User: How does this nanobody sit on its target, a helix-turn-helix type 11 domain-containing protein from Bacillota?
Target: MADTGRDIVEYLQEFHKEERTAIKGRELCVLFNLTEKQLRNVVSGLRQDGEAVCSSSYGYWYSTDPEDIEKTMRRLEGQVKNMNISIAGLKKVLMGGAK
Starting nanobody: EVQLVESGGGLVQPGGSLRLSCAASGFLFAPVIVIHWVRRAPGKGEELVARIELANGNTYYADSVKGRFTISADISKNTAYLQMNSLRVEDTAVYYCARTFAEENYPYTISTIKHWGQGTLVTVSS

Here is the predicted structure of the unmutated complex.
């Protein structure tokens, strides 16, 4: 049946193969009739399936270049770090509860 | 898998009409999609007959069919159509449906099309 993720990969592989030609997420949303939340979910699923969907502040592209993959990984690791800081903050509330 | 299945071809007399259908599966019609009709006449190369950009509804027609053929799409049915009126013997060909993605500064050429249907034969003969 239909697979929007596969279409996005094919589209990026054809037209957006480098960071300098990245496409903004909002534009992908228009082209594929997605909300931004839906696009993020699709991209997350693609990455979990091993597709080389890269991103930066310039948008999305498809590349198996190790430098592009590492840059994308560092962006994701930064998001995880921020989540961990939030979790640590909540843990302090739990530990200090009935003070 | 991306699939395009054409139907509606057949034998028709000059001046007659046919409606070709192109049912798509494995992808959804969306603004990024461009649908083409391409024909190959006996002993001749491929000719881009019509295309429709789903983002805006813009169409293109070869001069040889302008005013006689109409391309359309029904997004809810995931299907494109070619209405062919006032058919002529020279319209005899196998008609293929094809899909590309829209790209602002990229010209559509037959050589870059990766996704094709199997074709449907249209024979215009008295």
């Amino acid at each position: 049946m239909a697979d929007t993720g596969r279409d996005i990969v094919e589209y990026l592989q054809e037209f957006h193969k480098e960071e300098r030609t990245a496409i903004k997420g909002r534009e992908l949303c228009v082209l594929f009739n997605l909300t931004e939340k839906q696009l993020r979910n699709v991209v997350s699923g693609l990455r979990q399936d091993g597709e080389a969907v890269c991103s930066s502040s310039y948008g999305y592209w498809y590349s198996t270049d190790p430098e592009d993959i590492e840059k994308t990984m560092r962006r994701l690791e930064g998001q995880v770090k921020n989540m961990n800081i939030s979790i640590a903050g909540l843990k302090k509330v739990l530990m200090g509860g009935a003070k | 898998e991306v699939q395009l299945v054409e139907s509606g071809g057949g034998l028709v007399q000059p001046g007659g009409s046919l409606r070709l259908s192109c049912a798509a599966s494995g992808f959804l019609f969306a603004p990024v999609i461009v649908i083409h009709w391409v024909r190959r006449a006996p002993g001749k190369g491929e000719e881009l007959v019509a295309r429709i950009e789903l983002a805006n509804g813009n169409t293109y027609y070869a001069d040889s069919v302008k005013g006689r053929f109409t391309i359309s799409a029904d997004i809810s049915k995931n299907t494109a159509y070619l209405q062919m009126n006032s058919l002529r013997v020279e319209d005899t060909a196998v008609y293929y449906c094809a899909r590309t993605f829209a790209e602002e500064n990229y010209p559509y050429t037959i050589s870059t099309i990766k996704h094709w249907g199997q074709g449907t034969l249209v024979t215009v003969s008295s």

Expert: The structures and binding effects here, however plausible, are predictions rather than measurements. Numbering is sequential, not an antibody scheme.

In the binder's CDR1 loop, Ala30, Pro31 and Val32 cover a hydrophobic patch of target Tyr11, Leu31 and Phe32. CDR3 lies along a target helix: Arg99, Phe101 and His115 gather around target Asp7 and Glu10, while Glu103 and Tyr106 meet target Phe15.

User: Binder Glu103 hydrogen-bonds to target Tyr11 and rests against Phe15. Does Glu103→Ile make binding less effective?

Expert: No, it is predicted to be about equally effective, so the start remains the running best. Isoleucine keeps the Phe15 contact but loses the hydrogen bond, perhaps offset by a new salt bridge from binder Lys114 to target Glu14.

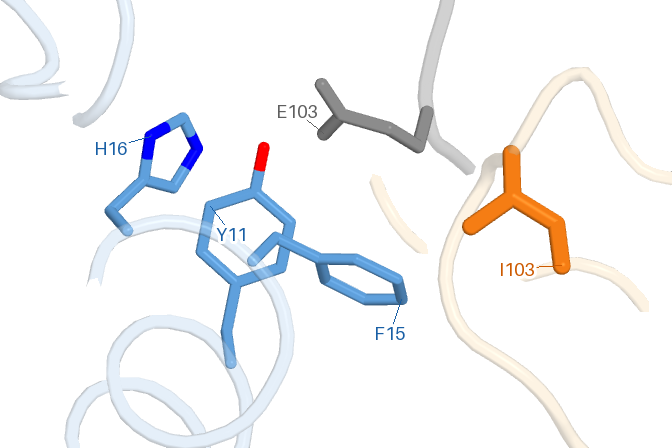
Glu103→Ile near target Tyr11, Phe15 and His16, with the old side chain gray, the new orange and target residues blue. Dashes in these pictures mark polar contacts in a single prediction; the text goes by what most predictions agree on, which may be fewer bonds.

User: Gly26's backbone hydrogen-bonds to target Arg6. Good or bad for binding: Gly26→Tyr?

Expert: Neither, by prediction, so it is not kept. Tyrosine bonds backbone to backbone with target Asp3 instead, apparently an even trade.

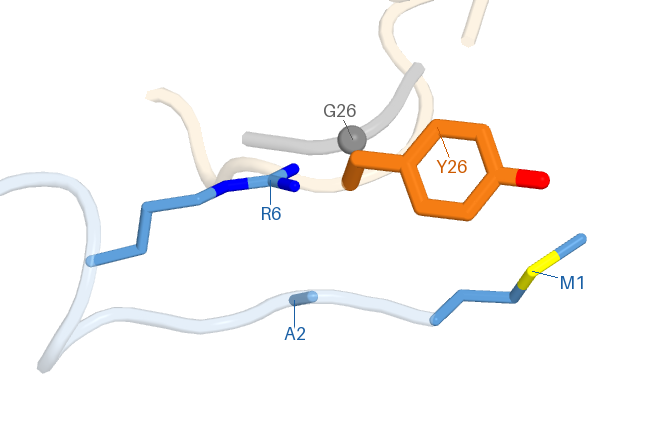
Gly26→Tyr near target Met1, Ala2 and Arg6.

User: Arg99 salt-bridges target Asp7 and Glu10, and His115 lies against Glu10 and hydrogen-bonds to it. Would ordering Arg99→Gln with His115→Gln give me a better binder?

Expert: No, a far worse one is predicted. The mutant has no reliable modelled placement. Neutral glutamine cannot replace the salt bridges, a likely cause, though the two mutations are not separated.

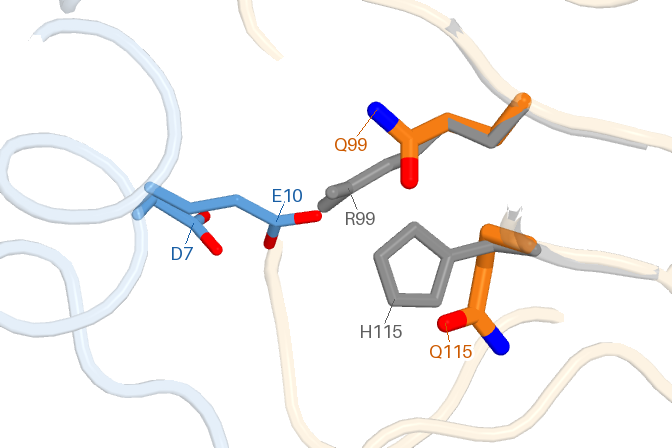
Arg99→Gln and His115→Gln overlaid on the earlier pose, near target Asp7 and Glu10.

User: Gly26 bonds to target Arg6, and Pro31 touches target Leu31. Do Gly26→Asp and Pro31→Leu weaken binding?

Expert: Yes, predicted binding is far weaker, and no convincing complex emerges. Losing proline may loosen CDR1, or aspartate may be repelled by target Asp3.

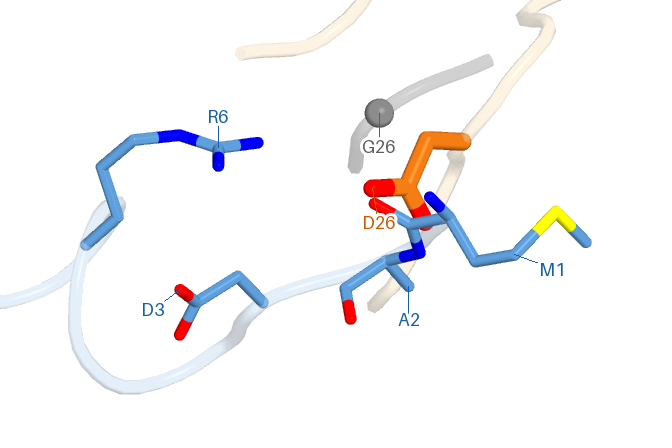
Gly26→Asp overlaid on the earlier pose, near target Met1, Ala2, Asp3 and Arg6.

User: Ala30 contacts target Phe32, and Tyr106 contacts target Phe15. Good or bad: Ala30→Val with Tyr106→Arg?

Expert: Very good for predicted binding, and this mutant becomes the running best. Val30 reaches target Asn33 as well as Phe32, Arg106 has no stable partner, and Gly26 gains a backbone bond to target Asp3. Fuller packing by valine is plausible, but either mutation could be responsible.

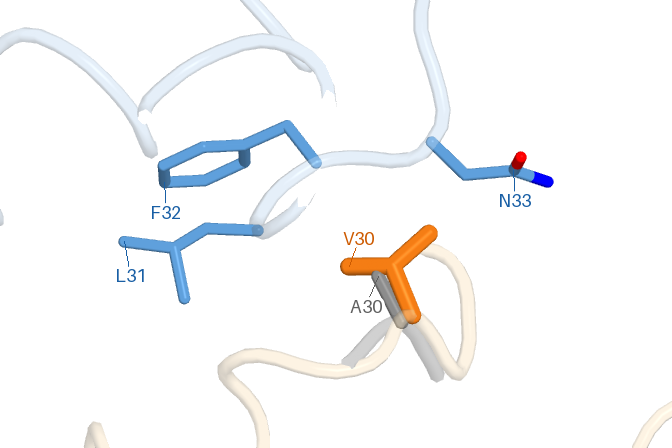
Ala30→Val near target Leu31, Phe32 and Asn33.

User: Val32 nestles among target Tyr11, Leu31 and Phe32, bonding backbone to backbone with Leu31. Would Val32→Gln give me a better binder?

Expert: No, expect a far worse one. Its placement becomes uncertain, probably because a longer, polar side chain suits this hydrophobic patch poorly.

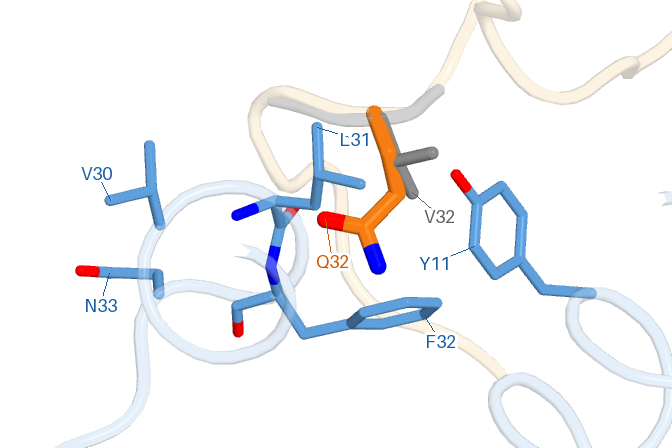
Val32→Gln overlaid on the earlier pose, near target Tyr11, Leu31 and Phe32.

User: Val32 sits in that patch, with binder Val30 against target Phe32 and Asn33. Do Val30→Ala and Val32→Ala make the binder less effective?

Expert: Yes, far less, as modelled. Ala30 loses target Asn33, and Ala32 loses target Tyr11 while keeping its backbone bond. Binder Phe101 gains contact with target Phe15, but the smaller side chains probably leave the patch underfilled.

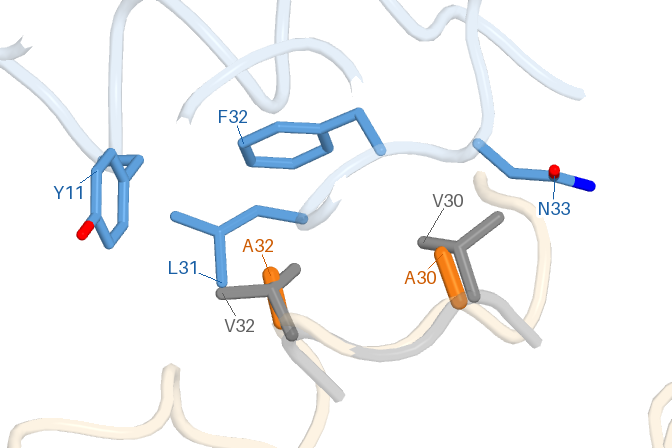
Val30→Ala and Val32→Ala near target Tyr11, Leu31, Phe32 and Asn33.

User: Phe101 lies against target Asp7, Glu10, Tyr11 and Phe32, sharing the last two with Val32. Good or bad: Val32→Met with Phe101→Arg?

Expert: Very bad in the prediction, with no dependable binding position. Methionine may crowd the patch, and arginine may bring charge where an aromatic ring fits better.

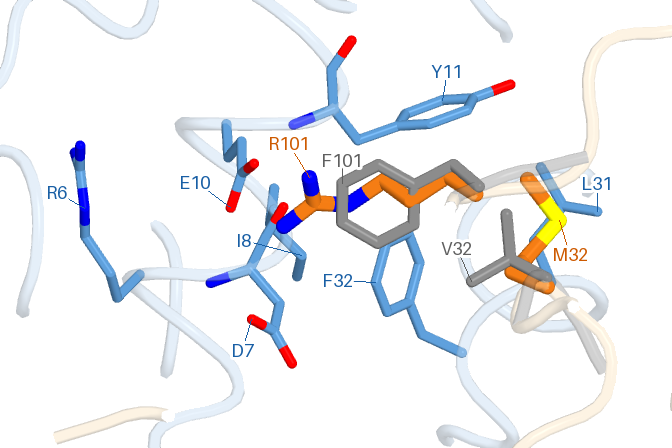
Val32→Met and Phe101→Arg overlaid on the earlier pose, near target Asp7, Glu10, Tyr11 and Phe32.

User: Gly26 bonds to target Asp3, Leu28 touches target Ala2, and Phe101 and His115 both meet target Glu10. Would ordering Gly26→Tyr, Leu28→Val, Phe101→Arg and His115→Tyr improve my binder?

Expert: No, it is computed to be far worse and cannot be placed reliably. Gly26→Tyr alone is neutral in the starting design, so suspicion falls on the others, including the recurring Phe101→Arg.

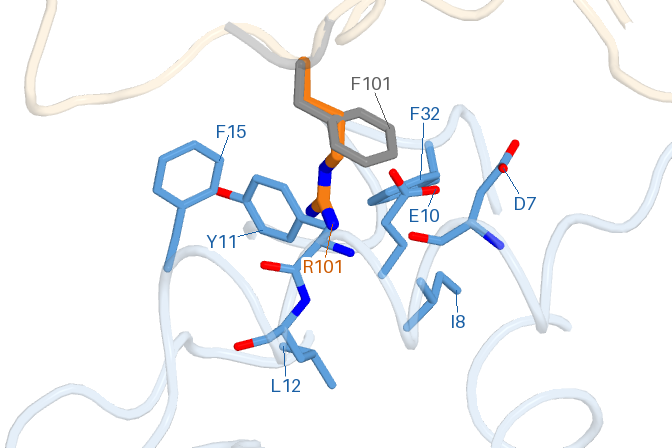
Phe101→Arg overlaid on the earlier pose, near target Asp7, Glu10, Tyr11 and Phe32.

User: Glu104 has no lasting target contact. Does Glu104→Pro make binding less effective?

Expert: No, it is predicted to be more effective, and this becomes the running best. Proline has no lasting contact either. Gly26 regains its bond to target Arg6, while binder Arg99 sits near that same positive residue. The contacts do not clearly explain the gain; proline may stiffen CDR3 in a useful shape.

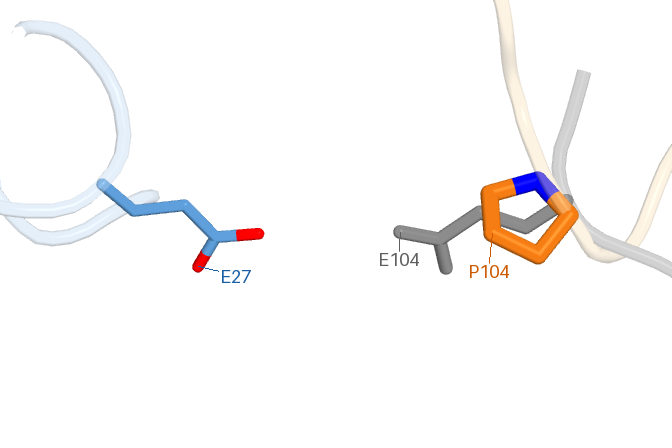
Glu104→Pro shown with target Glu27.

User: Gly26 bonds to target Asp3 and Arg6, and Phe27 grazes target Ala2, Arg6 and Asp7. Val32 fills the patch, and His115 holds target Glu10. Good or bad: Gly26→Tyr, Phe27→Leu, Val32→Ile and His115→Glu?

Expert: Very bad for computed binding, leaving no trustworthy arrangement. Repulsion between Glu115 and target Glu10 is one candidate, and crowding by isoleucine another.

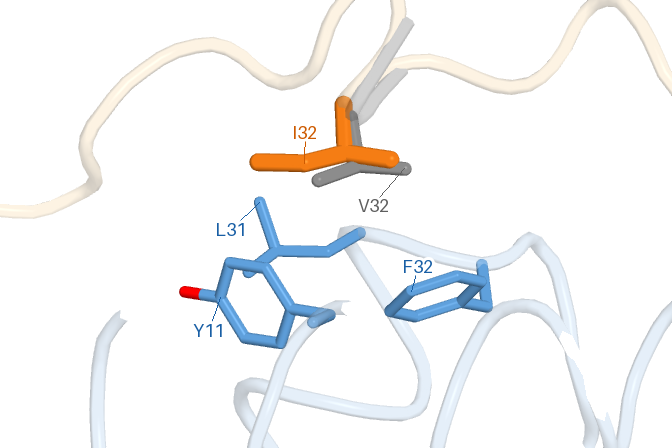
Val32→Ile near target Tyr11, Leu31 and Phe32.

User: Gly26 has those same bonds, Pro31 touches target Leu31, and Arg99 and His115 engage the target's acidic pair. Would Gly26→Met, Pro31→Phe, Arg99→Asn and His115→Asn give me a better binder?

Expert: No, a far worse one is expected, with its position unresolved. The asparagines probably forfeit the grip on those acids, though replacing proline could also contribute.

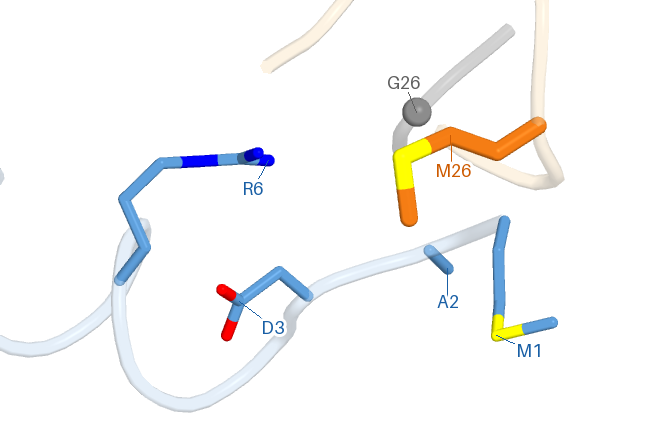
Gly26→Met overlaid on the earlier pose, near target Met1, Ala2, Asp3 and Arg6.

User: Glu103 now just rests on target Phe15. Does Glu103→His weaken binding?

Expert: No, predicted binding is about equal, so the running best stands. Histidine touches target Tyr11, Phe15 and His16 and hydrogen-bonds to His16. Meanwhile, target Arg6 loses its bond to binder Gly26 and its closeness to binder Arg99, so the changes may cancel.

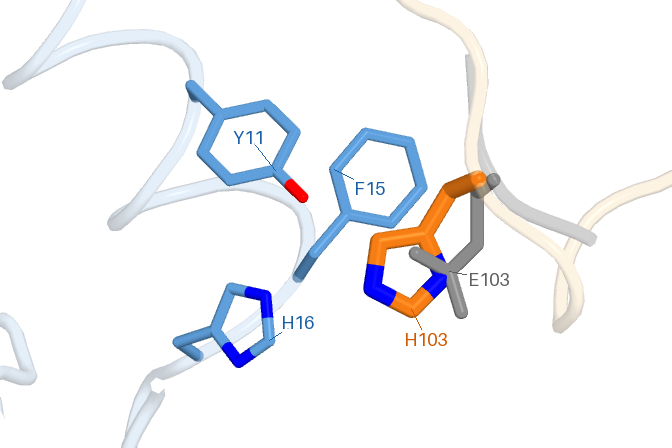
Glu103→His near target Tyr11, Phe15 and His16.

User: Gly26 bonds to target Asp3 and Arg6, Glu103 meets target Phe15, and Ala55 and Pro107 lack stable partners. Good or bad: Gly26→Thr, Ala55→Gly, Glu103→His and Pro107→Glu?

Expert: Good, by prediction, and all four enter the running best. Thr26 keeps only the Arg6 bond, while His103 lies against target Tyr11 and Phe15 and bonds to His16. Binder Glu1 gains a backbone bond to target Arg6, and Arg106 salt-bridges target Glu14. Since Glu103→His alone is neutral, the gain probably needs at least one of the others.

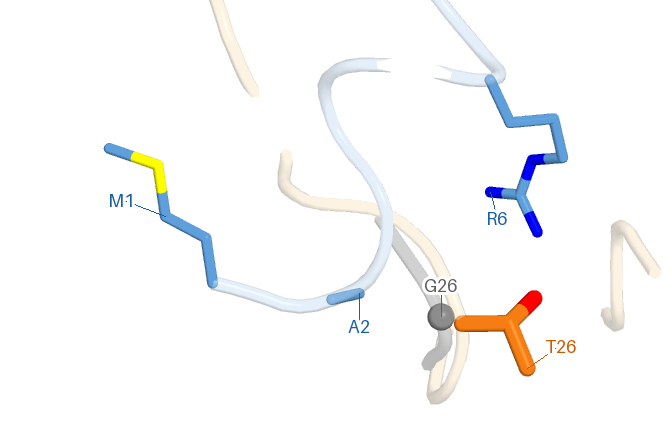
Gly26→Thr near target Met1, Ala2 and Arg6.

User: His103 has those three partners, while Val34 has no steady one. Would ordering Val34→Ile with His103→Gly give me a better binder?

Expert: No, an equivalent one is predicted, so neither is kept. Gly103 only brushes target Phe15, and binder Val30 loses target Asn33, but Pro104 now leans on Phe15. The side chain at 103 seems dispensable.

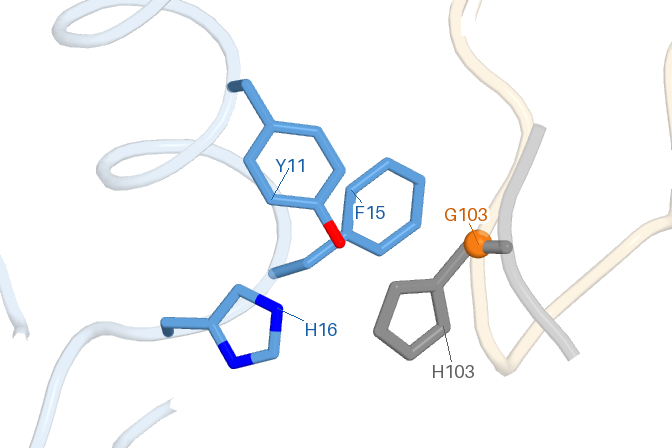
His103→Gly near target Tyr11, Phe15 and His16.

User: Phe27 skims target Ala2, Arg6 and Asp7, and His115 bonds to target Glu10. Do Phe27→Glu and His115→Arg make the binder less effective?

Expert: Yes, far less, according to the prediction. Binder Glu27 salt-bridges target Arg6 but sits near negative Asp7; Arg115 salt-bridges target Glu10 but sits near positive Arg6. Binder Glu1 and Thr26 lose their Arg6 bonds, and Val30 loses target Asn33. Repulsion and lost contacts probably outweigh the new bridges.

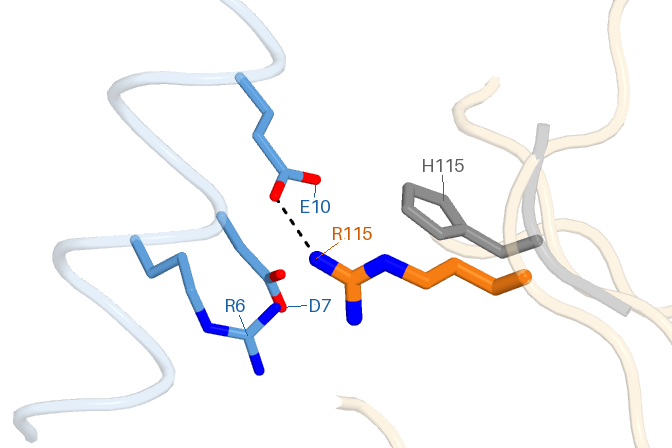
His115→Arg near target Arg6, Asp7 and Glu10.

User: Which design is best overall?

Expert: The one carrying Gly26→Thr, Ala30→Val, Ala55→Gly, Glu103→His, Glu104→Pro, Tyr106→Arg and Pro107→Glu. It is predicted to bind far better than the start, with a confidently modelled interface.
Final nanobody: EVQLVESGGGLVQPGGSLRLSCAASTFLFVPVIVIHWVRRAPGKGEELVARIELGNGNTYYADSVKGRFTISADISKNTAYLQMNSLRVEDTAVYYCARTFAHPNREYTISTIKHWGQGTLVTVSS

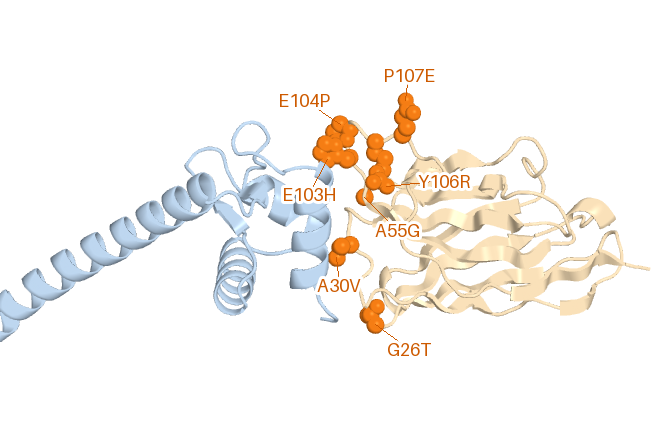
The final complex, with the target pale blue, the binder pale orange and side chains that differ from the start as orange spheres.

User: What does this target want from a binder?

Expert: The predictions favor compact hydrophobic side chains over target Tyr11, Leu31 and Phe32: most clearly binder Val32, alongside Val30 and Pro31. Around target Asp7 and Glu10, they favor positive Arg99, aromatic Phe101 and hydrogen-bonding His115, although that evidence comes from combined mutations. Proline is favored at binder position 104, perhaps for loop shape, while 26 and 103 tolerate variety.

They argue against making the hydrophobic contacts polar or smaller, removing the partners of the target's acids, and adding charges where target Arg6, Asp7 and Glu10 cluster, since a new salt bridge there can bring repulsion with it.